# Side-chain edits in a nanobody against an EthD domain-containing protein

The target is an EthD domain-containing protein from Alphaproteobacteria.

Target sequence: MAHATLIVTCSGGTYFDRDHYVDVHLPLALACWQRHGLESASAYFPRDADATDVSVGIYRFRDEDALHAALASAETEAVMADVPRFTDATVSRIVGTPL

Starting nanobody (VHH), numbered sequentially along the chain: QVQLQESGGGLVQAGGSLTLSCAVSGLIDFVEVVGWFRQAPGKEREFVAAINTNSGRTYYTDSVKGRFTISRDNAKNTVFLQMNSLKPEDTAVYYCAADLVDRGPLVYREKYYNYWGQGTQVTVSS

Co-folded model of the target and the binder:
């Protein structure tokens, strides 16, 4: 089964707490979704101060069915509810396939 | 938590046009993709078209390319399917559905759509 990578891009908004994202949100996502095949979670931030995107989160799942189960799970409410605690940016979610 | 309501179905002559609407309500910030599926009598439900409501990227099954256009009005939280040059083969119940992520090439897989409307009948007479 091919891995499925959830790519979460945050853009715009008026605030983004990088320390909360890395120290609180990513561990929360791991705790909530590891039972659903989440294998790793990491964050990337732009080097350029004028970048449109303010963060990129990379969540690697075992496969597409695991990702679907995670997103459909009751645990996802907690993950989504944490988002306002670190940002009001627009959140976009796409799936990528690593090679 | 996300509700979808189709409208705009009906009876139309072959060669005619019809616009379907899908109103999205509830926790709409969670929705990344809205898709249209259709099911003809005795057949499996099949993918028609989808749009990413953030980027505007669109997807179409081959049989509707050039005839159908999917679009969005984010201010009204509504997705439209403009169906032109309709054929009797387009007769089906049309469903809109929502996915929390954009799955790219897998956008056609109905099992990944979390939320579904009740469907609207489109009948194309010859």
């Amino acid at each position: 089964m091919a891995h499925a990578t959830l790519i979460v891009t945050c853009s715009g908004g008026t605030y983004f707490d990088r320390d909360h994202y890395v120290d609180v949100h990513l561990p929360l996502a791991l705790a909530c979704w590891q039972r659903h095949g989440l294998e790793s979670a990491s964050a990337y931030f732009p080097r350029d101060a004028d970048a449109t995107d303010v963060s990129v989160g990379i969540y690697r799942f075992r496969d597409e069915d695991a990702l679907h189960a995670a997103l459909a799970s009751a645990e996802t409410e907690a993950v989504m509810a944490d988002v306002p605690r670190f940002t009001d940016a627009t959140v976009s979610r796409i799936v990528g396939t690593p090679l | 938590q996300v509700q979808l309501q189709e409208s705009g179905g009906g009876l139309v002559q072959a060669g005619g046009s019809l616009t379907l609407s899908c109103a999205v309500s509830g926790l709409i910030d969670f929705v990344e993709v809205v898709g249209w599926f259709r099911q003809a009598p005795g057949k499996e439900r099949e993918f028609v078209a989808a749009i990413n409501t953030n980027s505007g990227r669109t997807y179409y099954t081959d049989s509707v390319k050039g005839r159908f256009t999917i679009s969005r009005d984010n201010a009204k939280n509504t997705v439209f399917l403009q169906m032109n040059s309709l054929k009797p083969e387009d007769t089906a119940v049309y469903y809109c559905a929502a996915d929390l992520v954009d799955r790219g090439p897998l956008v056609y897989r109905e099992k990944y759509y979390n939320y579904w409307g009740q469907g609207t009948q489109v009948t194309v007479s010859s």

All structures and effects described here come from computational prediction, not from measurement.

## F30L/L100I

The F30L/L100I variant is predicted to bind far less tightly than its parent, the starting design. In the parent, F30 in CDR1 rests against target M80, L100 in CDR3 rests against target L71, and both hydrogen-bond through their backbones to target R93. The variant has no reliably modelled position on the target. Both replacements are hydrophobic, which suggests a problem of size or shape at one site or both.

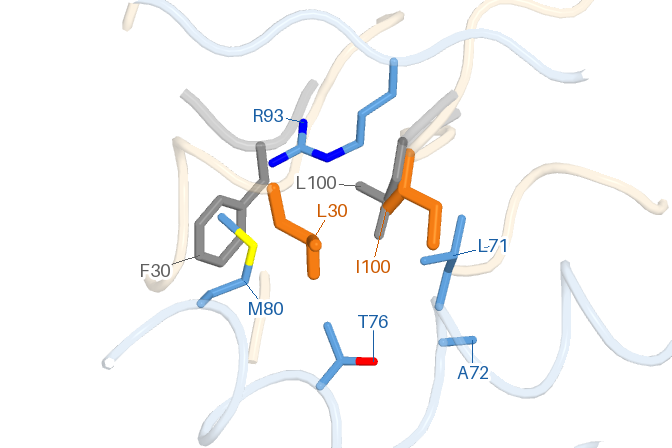
F30L/L100I beside target L71, M80 and R93, with old side chains in gray, new ones in orange and target residues in blue. Dashes in these pictures mark polar contacts in a single prediction; the discussion ignores those that don't recur across predictions.

## E32L

The E32L edit severely compromises predicted affinity. E32 in CDR1 lies against S92 and R93 on a target strand, forming a salt bridge with R93 and a hydrogen bond to its backbone. A leucine side chain can make neither bond, which probably explains why no dependable complex emerges.

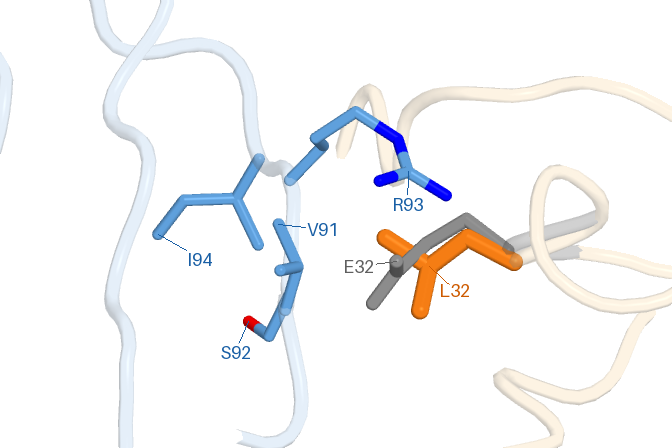
E32L overlaid on the parent's pose, near target S92 and R93.

## R103N/L106R

Modelled engagement of the target wanes sharply with R103N/L106R. Both CDR3 residues originally meet E64 on a target helix, R103 through a salt bridge and L106 through packing. The variant's placement is uncertain. An arginine at 106 apparently cannot make up for the one removed, though either edit could cause the loss.

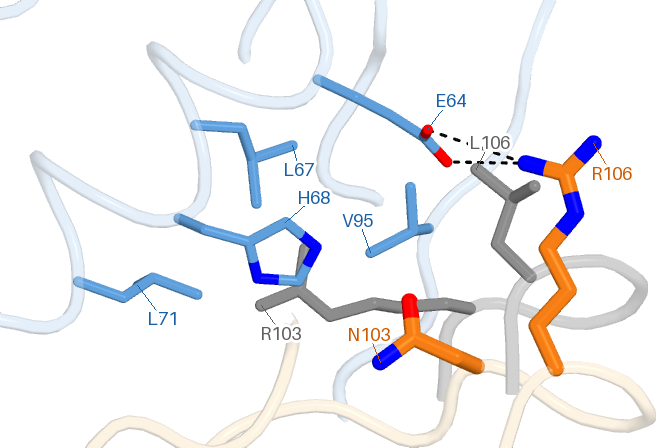
R103N/L106R with target E64, L67 and H68.

## N54E/Y112N

Following N54E/Y112N, the nanobody is predicted to bind much more weakly, with no well-defined pose. N54 in CDR2 only grazes target V91 and S92, whereas Y112 in CDR3 lies against target E64 and H68 and hydrogen-bonds to D65. Losing the tyrosine is a plausible cause, but the new charge at 54 may contribute.

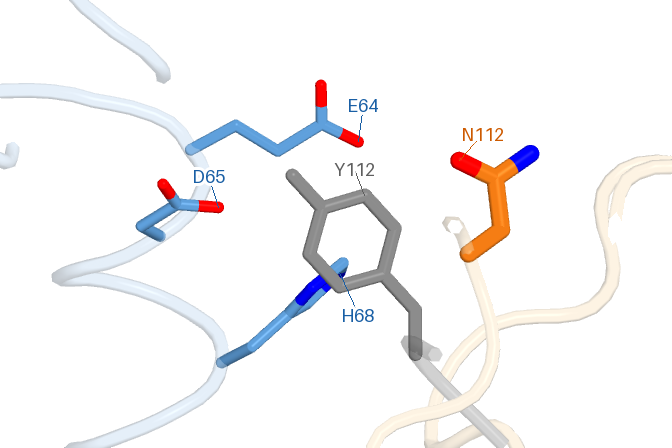
Y112N with target E64, D65 and H68.

## L100W/L106R

The L100W/L106R variant is expected to bind far less avidly than the parent. The two CDR3 leucines contact target L71 and E64, respectively, and their replacement leaves the complex unresolved. Tryptophan may be too bulky, or arginine may pack poorly despite the nearby acid; the pair does not separate these possibilities.

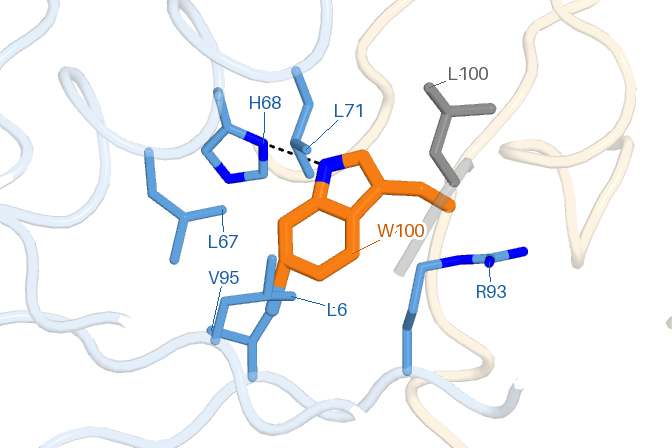
L100W among target L6, L71, R93 and V95.

## R109E

The R109E variant's affinity is computed to be higher than the parent's. Neither arginine nor glutamate at this CDR3 position makes a lasting contact with the target, so the contacts do not explain the gain. The charge reversal might act indirectly, through loop conformation or overall electrostatics. This variant becomes the parent.

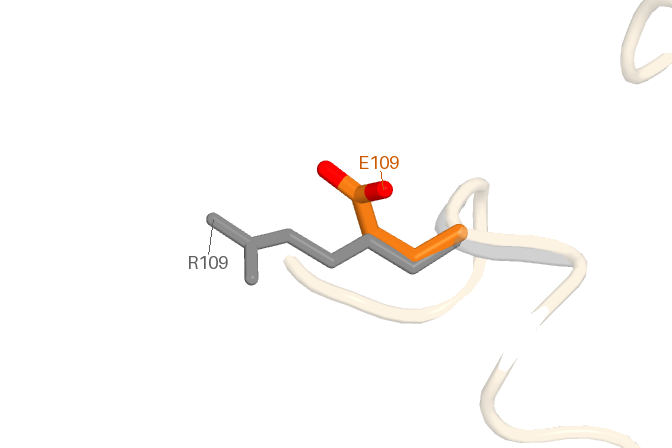
R109E, with no target residue close enough to be drawn.

## Y112H

The Y112H variant is predicted to bind much less tightly than the new parent. There, Y112 packs against target E64 and H68, hydrogen-bonds to D65 and also bonds to H68 through its backbone. No trustworthy pose is found with histidine. Its smaller ring probably cannot combine tyrosine's packing with the reach of its hydroxyl.

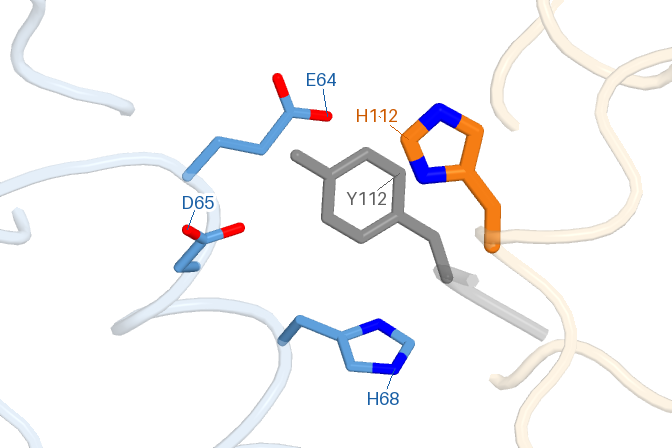
Y112H beside target E64, D65 and H68.

## F30L

On its own, the F30L edit compromises predicted affinity. Leucine preserves both the contact with target M80 and the backbone hydrogen bond to target R93. Since the partners are unchanged, the difference may lie in how well they fit, with an aromatic ring covering methionine better than a smaller aliphatic group does.

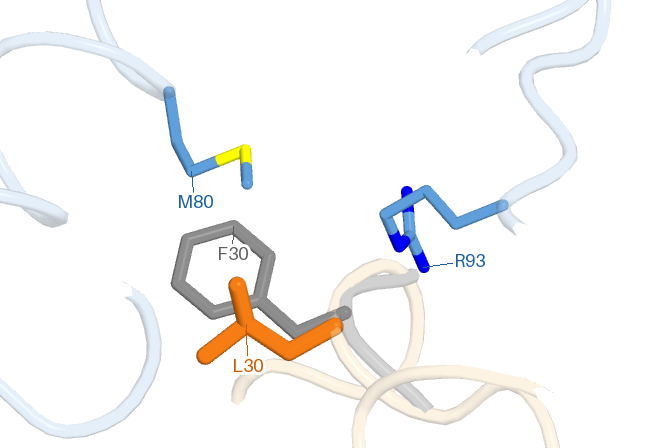
F30L with target M80 and R93.

## K111N/N114L

Modelled engagement intensifies with K111N/N114L, both in CDR3. N111 gives up the lysine's salt bridge to target D65 but keeps a backbone hydrogen bond to target H68. Where N114 only brushes target H68, L71 and A72, L114 packs against L71 and A72. Elsewhere, binder D29 loses its backbone hydrogen bond to target R93.

The added hydrophobic contact plausibly outweighs these polar losses, although neither edit is tested alone. Both join R109E in the parent.

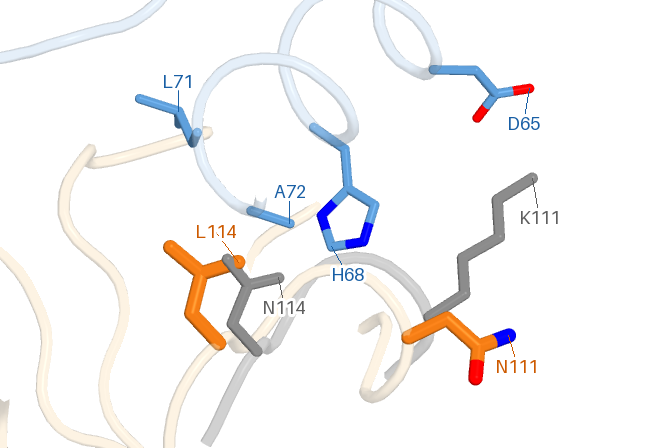
K111N/N114L beside target D65, H68, L71 and A72.

## V101E/R103I

Following V101E/R103I, predicted binding is far weaker and the nanobody cannot be placed with confidence. V101 in CDR3 sits among target L6, L71, R93 and V95, a largely hydrophobic site where helix meets strands. Burying glutamate there is probably costly, and isoleucine at 103 cannot form the salt bridge to target E64. Either change might be enough.

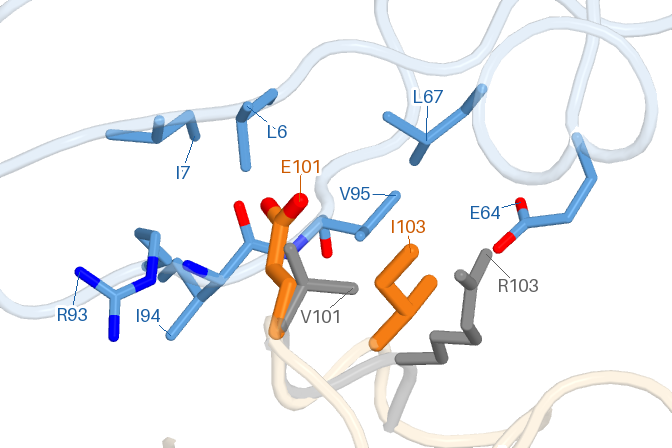
V101E/R103I overlaid on the parent's pose, with target L6, E64, R93 and V95.

## L100R

The L100R variant is expected to bind much less avidly, and its docking is uncertain. In this parent, L100's only steady contact is a backbone hydrogen bond to target R93, which arginine could in principle keep. The long, positive side chain may instead be a poor match for the nearby target L71 and R93.

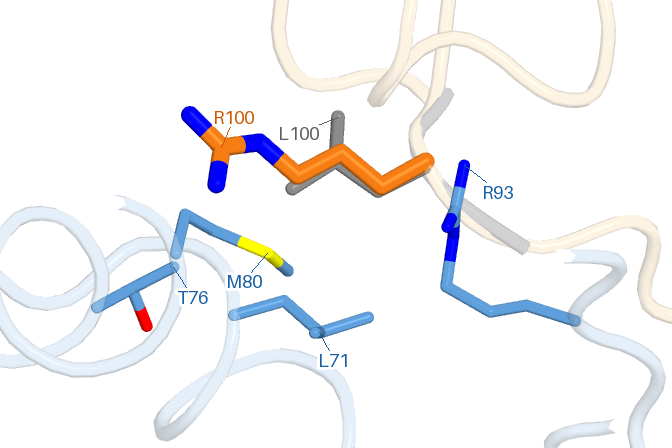
L100R superimposed on the parent's pose, near target L71, M80 and R93.

## D102F

The D102F variant's affinity is estimated to be far below the parent's, with no convincing complex. D102 in CDR3 pairs backbone to backbone with target R93 and V95, as adjacent strands do, and lies against target I94. Although phenylalanine could suit an isoleucine neighbour, its bulk or the loss of aspartate may disturb the loop shape that permits this pairing.

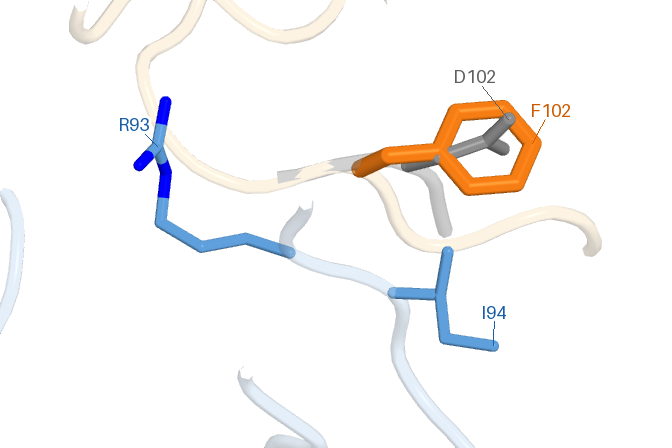
D102F overlaid on the parent's pose, beside target R93 and I94.

## D102W

The D102W variant is predicted to bind far less tightly than the parent. As with phenylalanine, no reliable pose remains to show pairing with target R93 and V95. The two results suggest that large aromatic groups do not suit this site, but they cannot tell whether aspartate matters for its size or its charge.

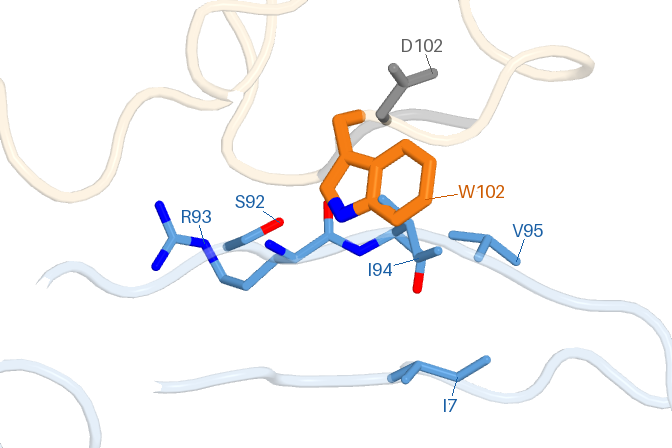
D102W superimposed on the parent's pose, with target R93, I94 and V95.

## Y112A

The Y112A edit greatly compromises computed affinity and leaves the binding mode undefined. Alanine lacks both the ring that meets target E64 and H68 and a hydroxyl to offer target D65. Together with Y112H, this points to a need for the full tyrosine side chain.

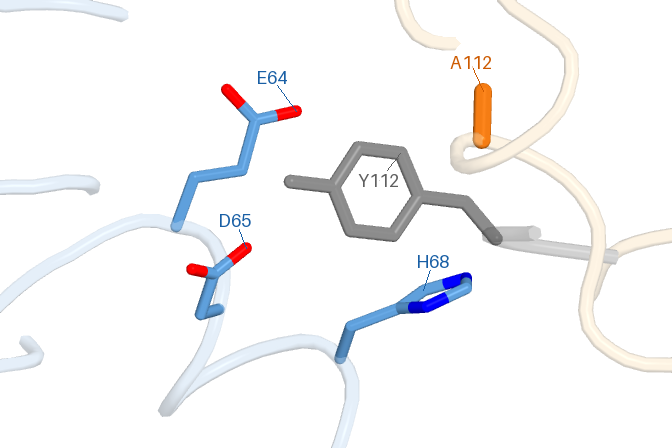
Y112A with target E64, D65 and H68.

## N54L

Predicted engagement falls steeply with N54L, and no settled pose emerges. Although N54 is peripheral in the starting design, in the current parent it hydrogen-bonds to the backbone of target V91. Leucine is similar in size but has no amide, so the loss of that bond is a likely cause.

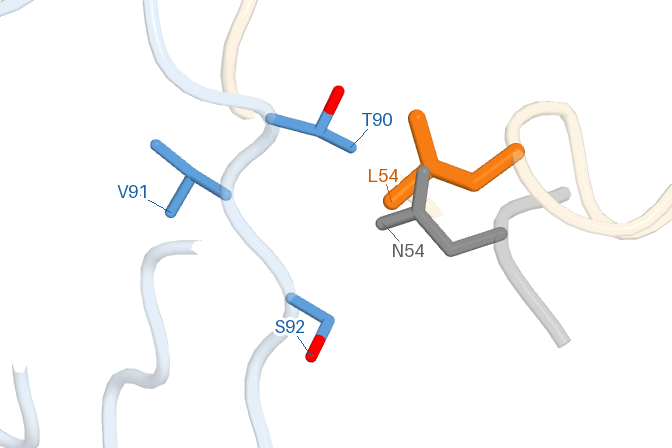
N54L beside target T90, V91 and S92.

## L106G/L114N

Following L106G/L114N, the nanobody is predicted to bind much more weakly. It still docks, but G106 loses the contact with target E64, and N114 merely skims target H68, L71 and A72, the last two of which leucine had packed against. A new contact between binder V101 and target I94 does not compensate. The result fits a useful role for L114, although glycine may also loosen CDR3, and the two effects cannot be separated.

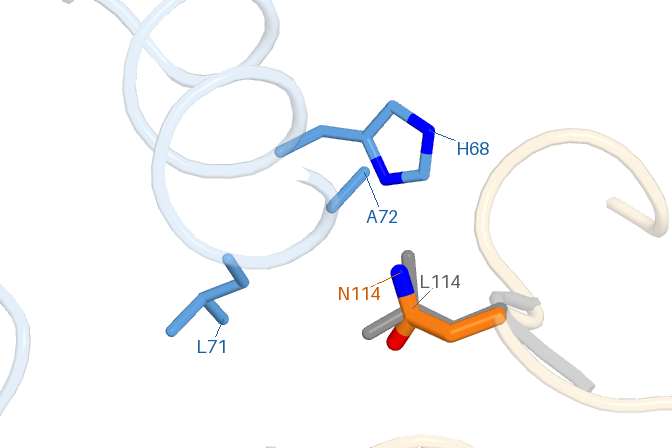
L114N with target H68, L71 and A72.

## R103G

The R103G variant is expected to bind far less avidly than the parent and has no dependable placement. Glycine removes the side chain that forms the salt bridge to target E64. This single edit supports a role for R103 that the earlier pairs only suggest, though extra backbone flexibility may add to the cost of the lost charge.

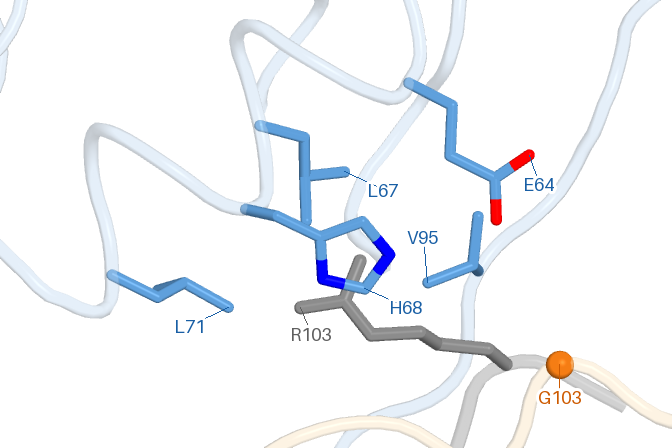
R103G near target E64, L67 and H68.

## L100V

The L100V variant's affinity is computed to be much lower than the parent's, and the complex is poorly defined. L100's backbone hydrogen bond to target R93 does not by itself explain such sensitivity. Valine is shorter and branches next to the backbone, so it may distort the loop or fit less well near target L71. Every replacement tried here is consistent with a preference for leucine's particular shape.

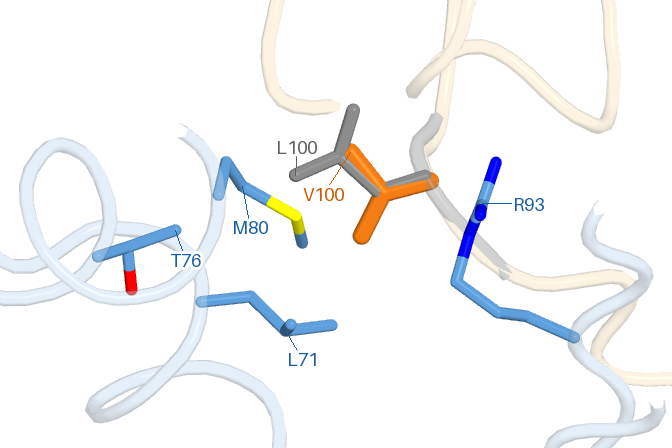
L100V overlaid on the parent's pose, with target L71, M80 and R93.

## F30W

The F30W variant is predicted to bind more tightly than the parent. Tryptophan keeps the contact with target M80 and the backbone hydrogen bond to target R93, and it also reaches target E77. Binder D29 regains its backbone hydrogen bond to R93. The order of leucine, then phenylalanine, then tryptophan suggests that this helical patch rewards a broader aromatic surface. The edit is kept.

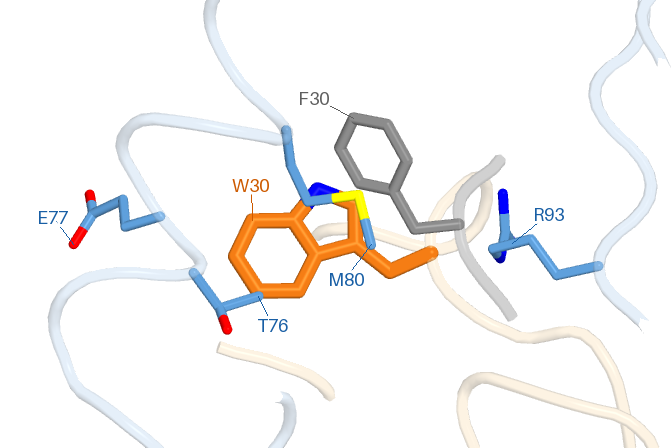
F30W beside target T76, E77, M80 and R93.

## F30W/R109E/K111N/N114L

The best design overall carries F30W/R109E/K111N/N114L. Its interface is confidently modelled, and it is predicted to bind far better than the starting nanobody.

Final sequence: QVQLQESGGGLVQAGGSLTLSCAVSGLIDWVEVVGWFRQAPGKEREFVAAINTNSGRTYYTDSVKGRFTISRDNAKNTVFLQMNSLKPEDTAVYYCAADLVDRGPLVYEENYYLYWGQGTQVTVSS

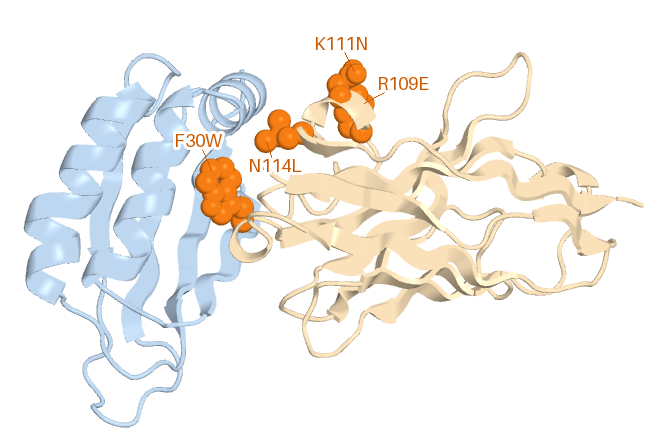
The whole final complex, with the target in pale blue, the binder in pale orange and side chains that differ from the start as orange spheres.

The predictions favor a binder that follows the target strand from V91 to V95 while covering the neighbouring helical surface. Along the strand, they favor leucine at binder position 100, a compact hydrophobic valine at 101 and aspartate at 102, whose backbone pairs with the target's. Binder E32 supplies an acid for target R93, and N54 supplies an amide for the backbone of target V91.

On the helical surface, they favor binder R103 opposite target E64, Y112 across target E64, D65 and H68, and a large aromatic residue at 30 against target E77 and M80. Leucines at binder positions 106 and 114 appear useful for packing, though the evidence comes only from paired edits. Glutamate is preferred to arginine at 109 without any steady contact, and the salt bridge from 111 is dispensable when L114 comes with its loss.

The predictions argue against replacing the binder's polar E32, N54 or D102 with hydrophobic residues, shrinking the side chains at 30, 103 or 112, and changing L100, even to a residue as similar as valine.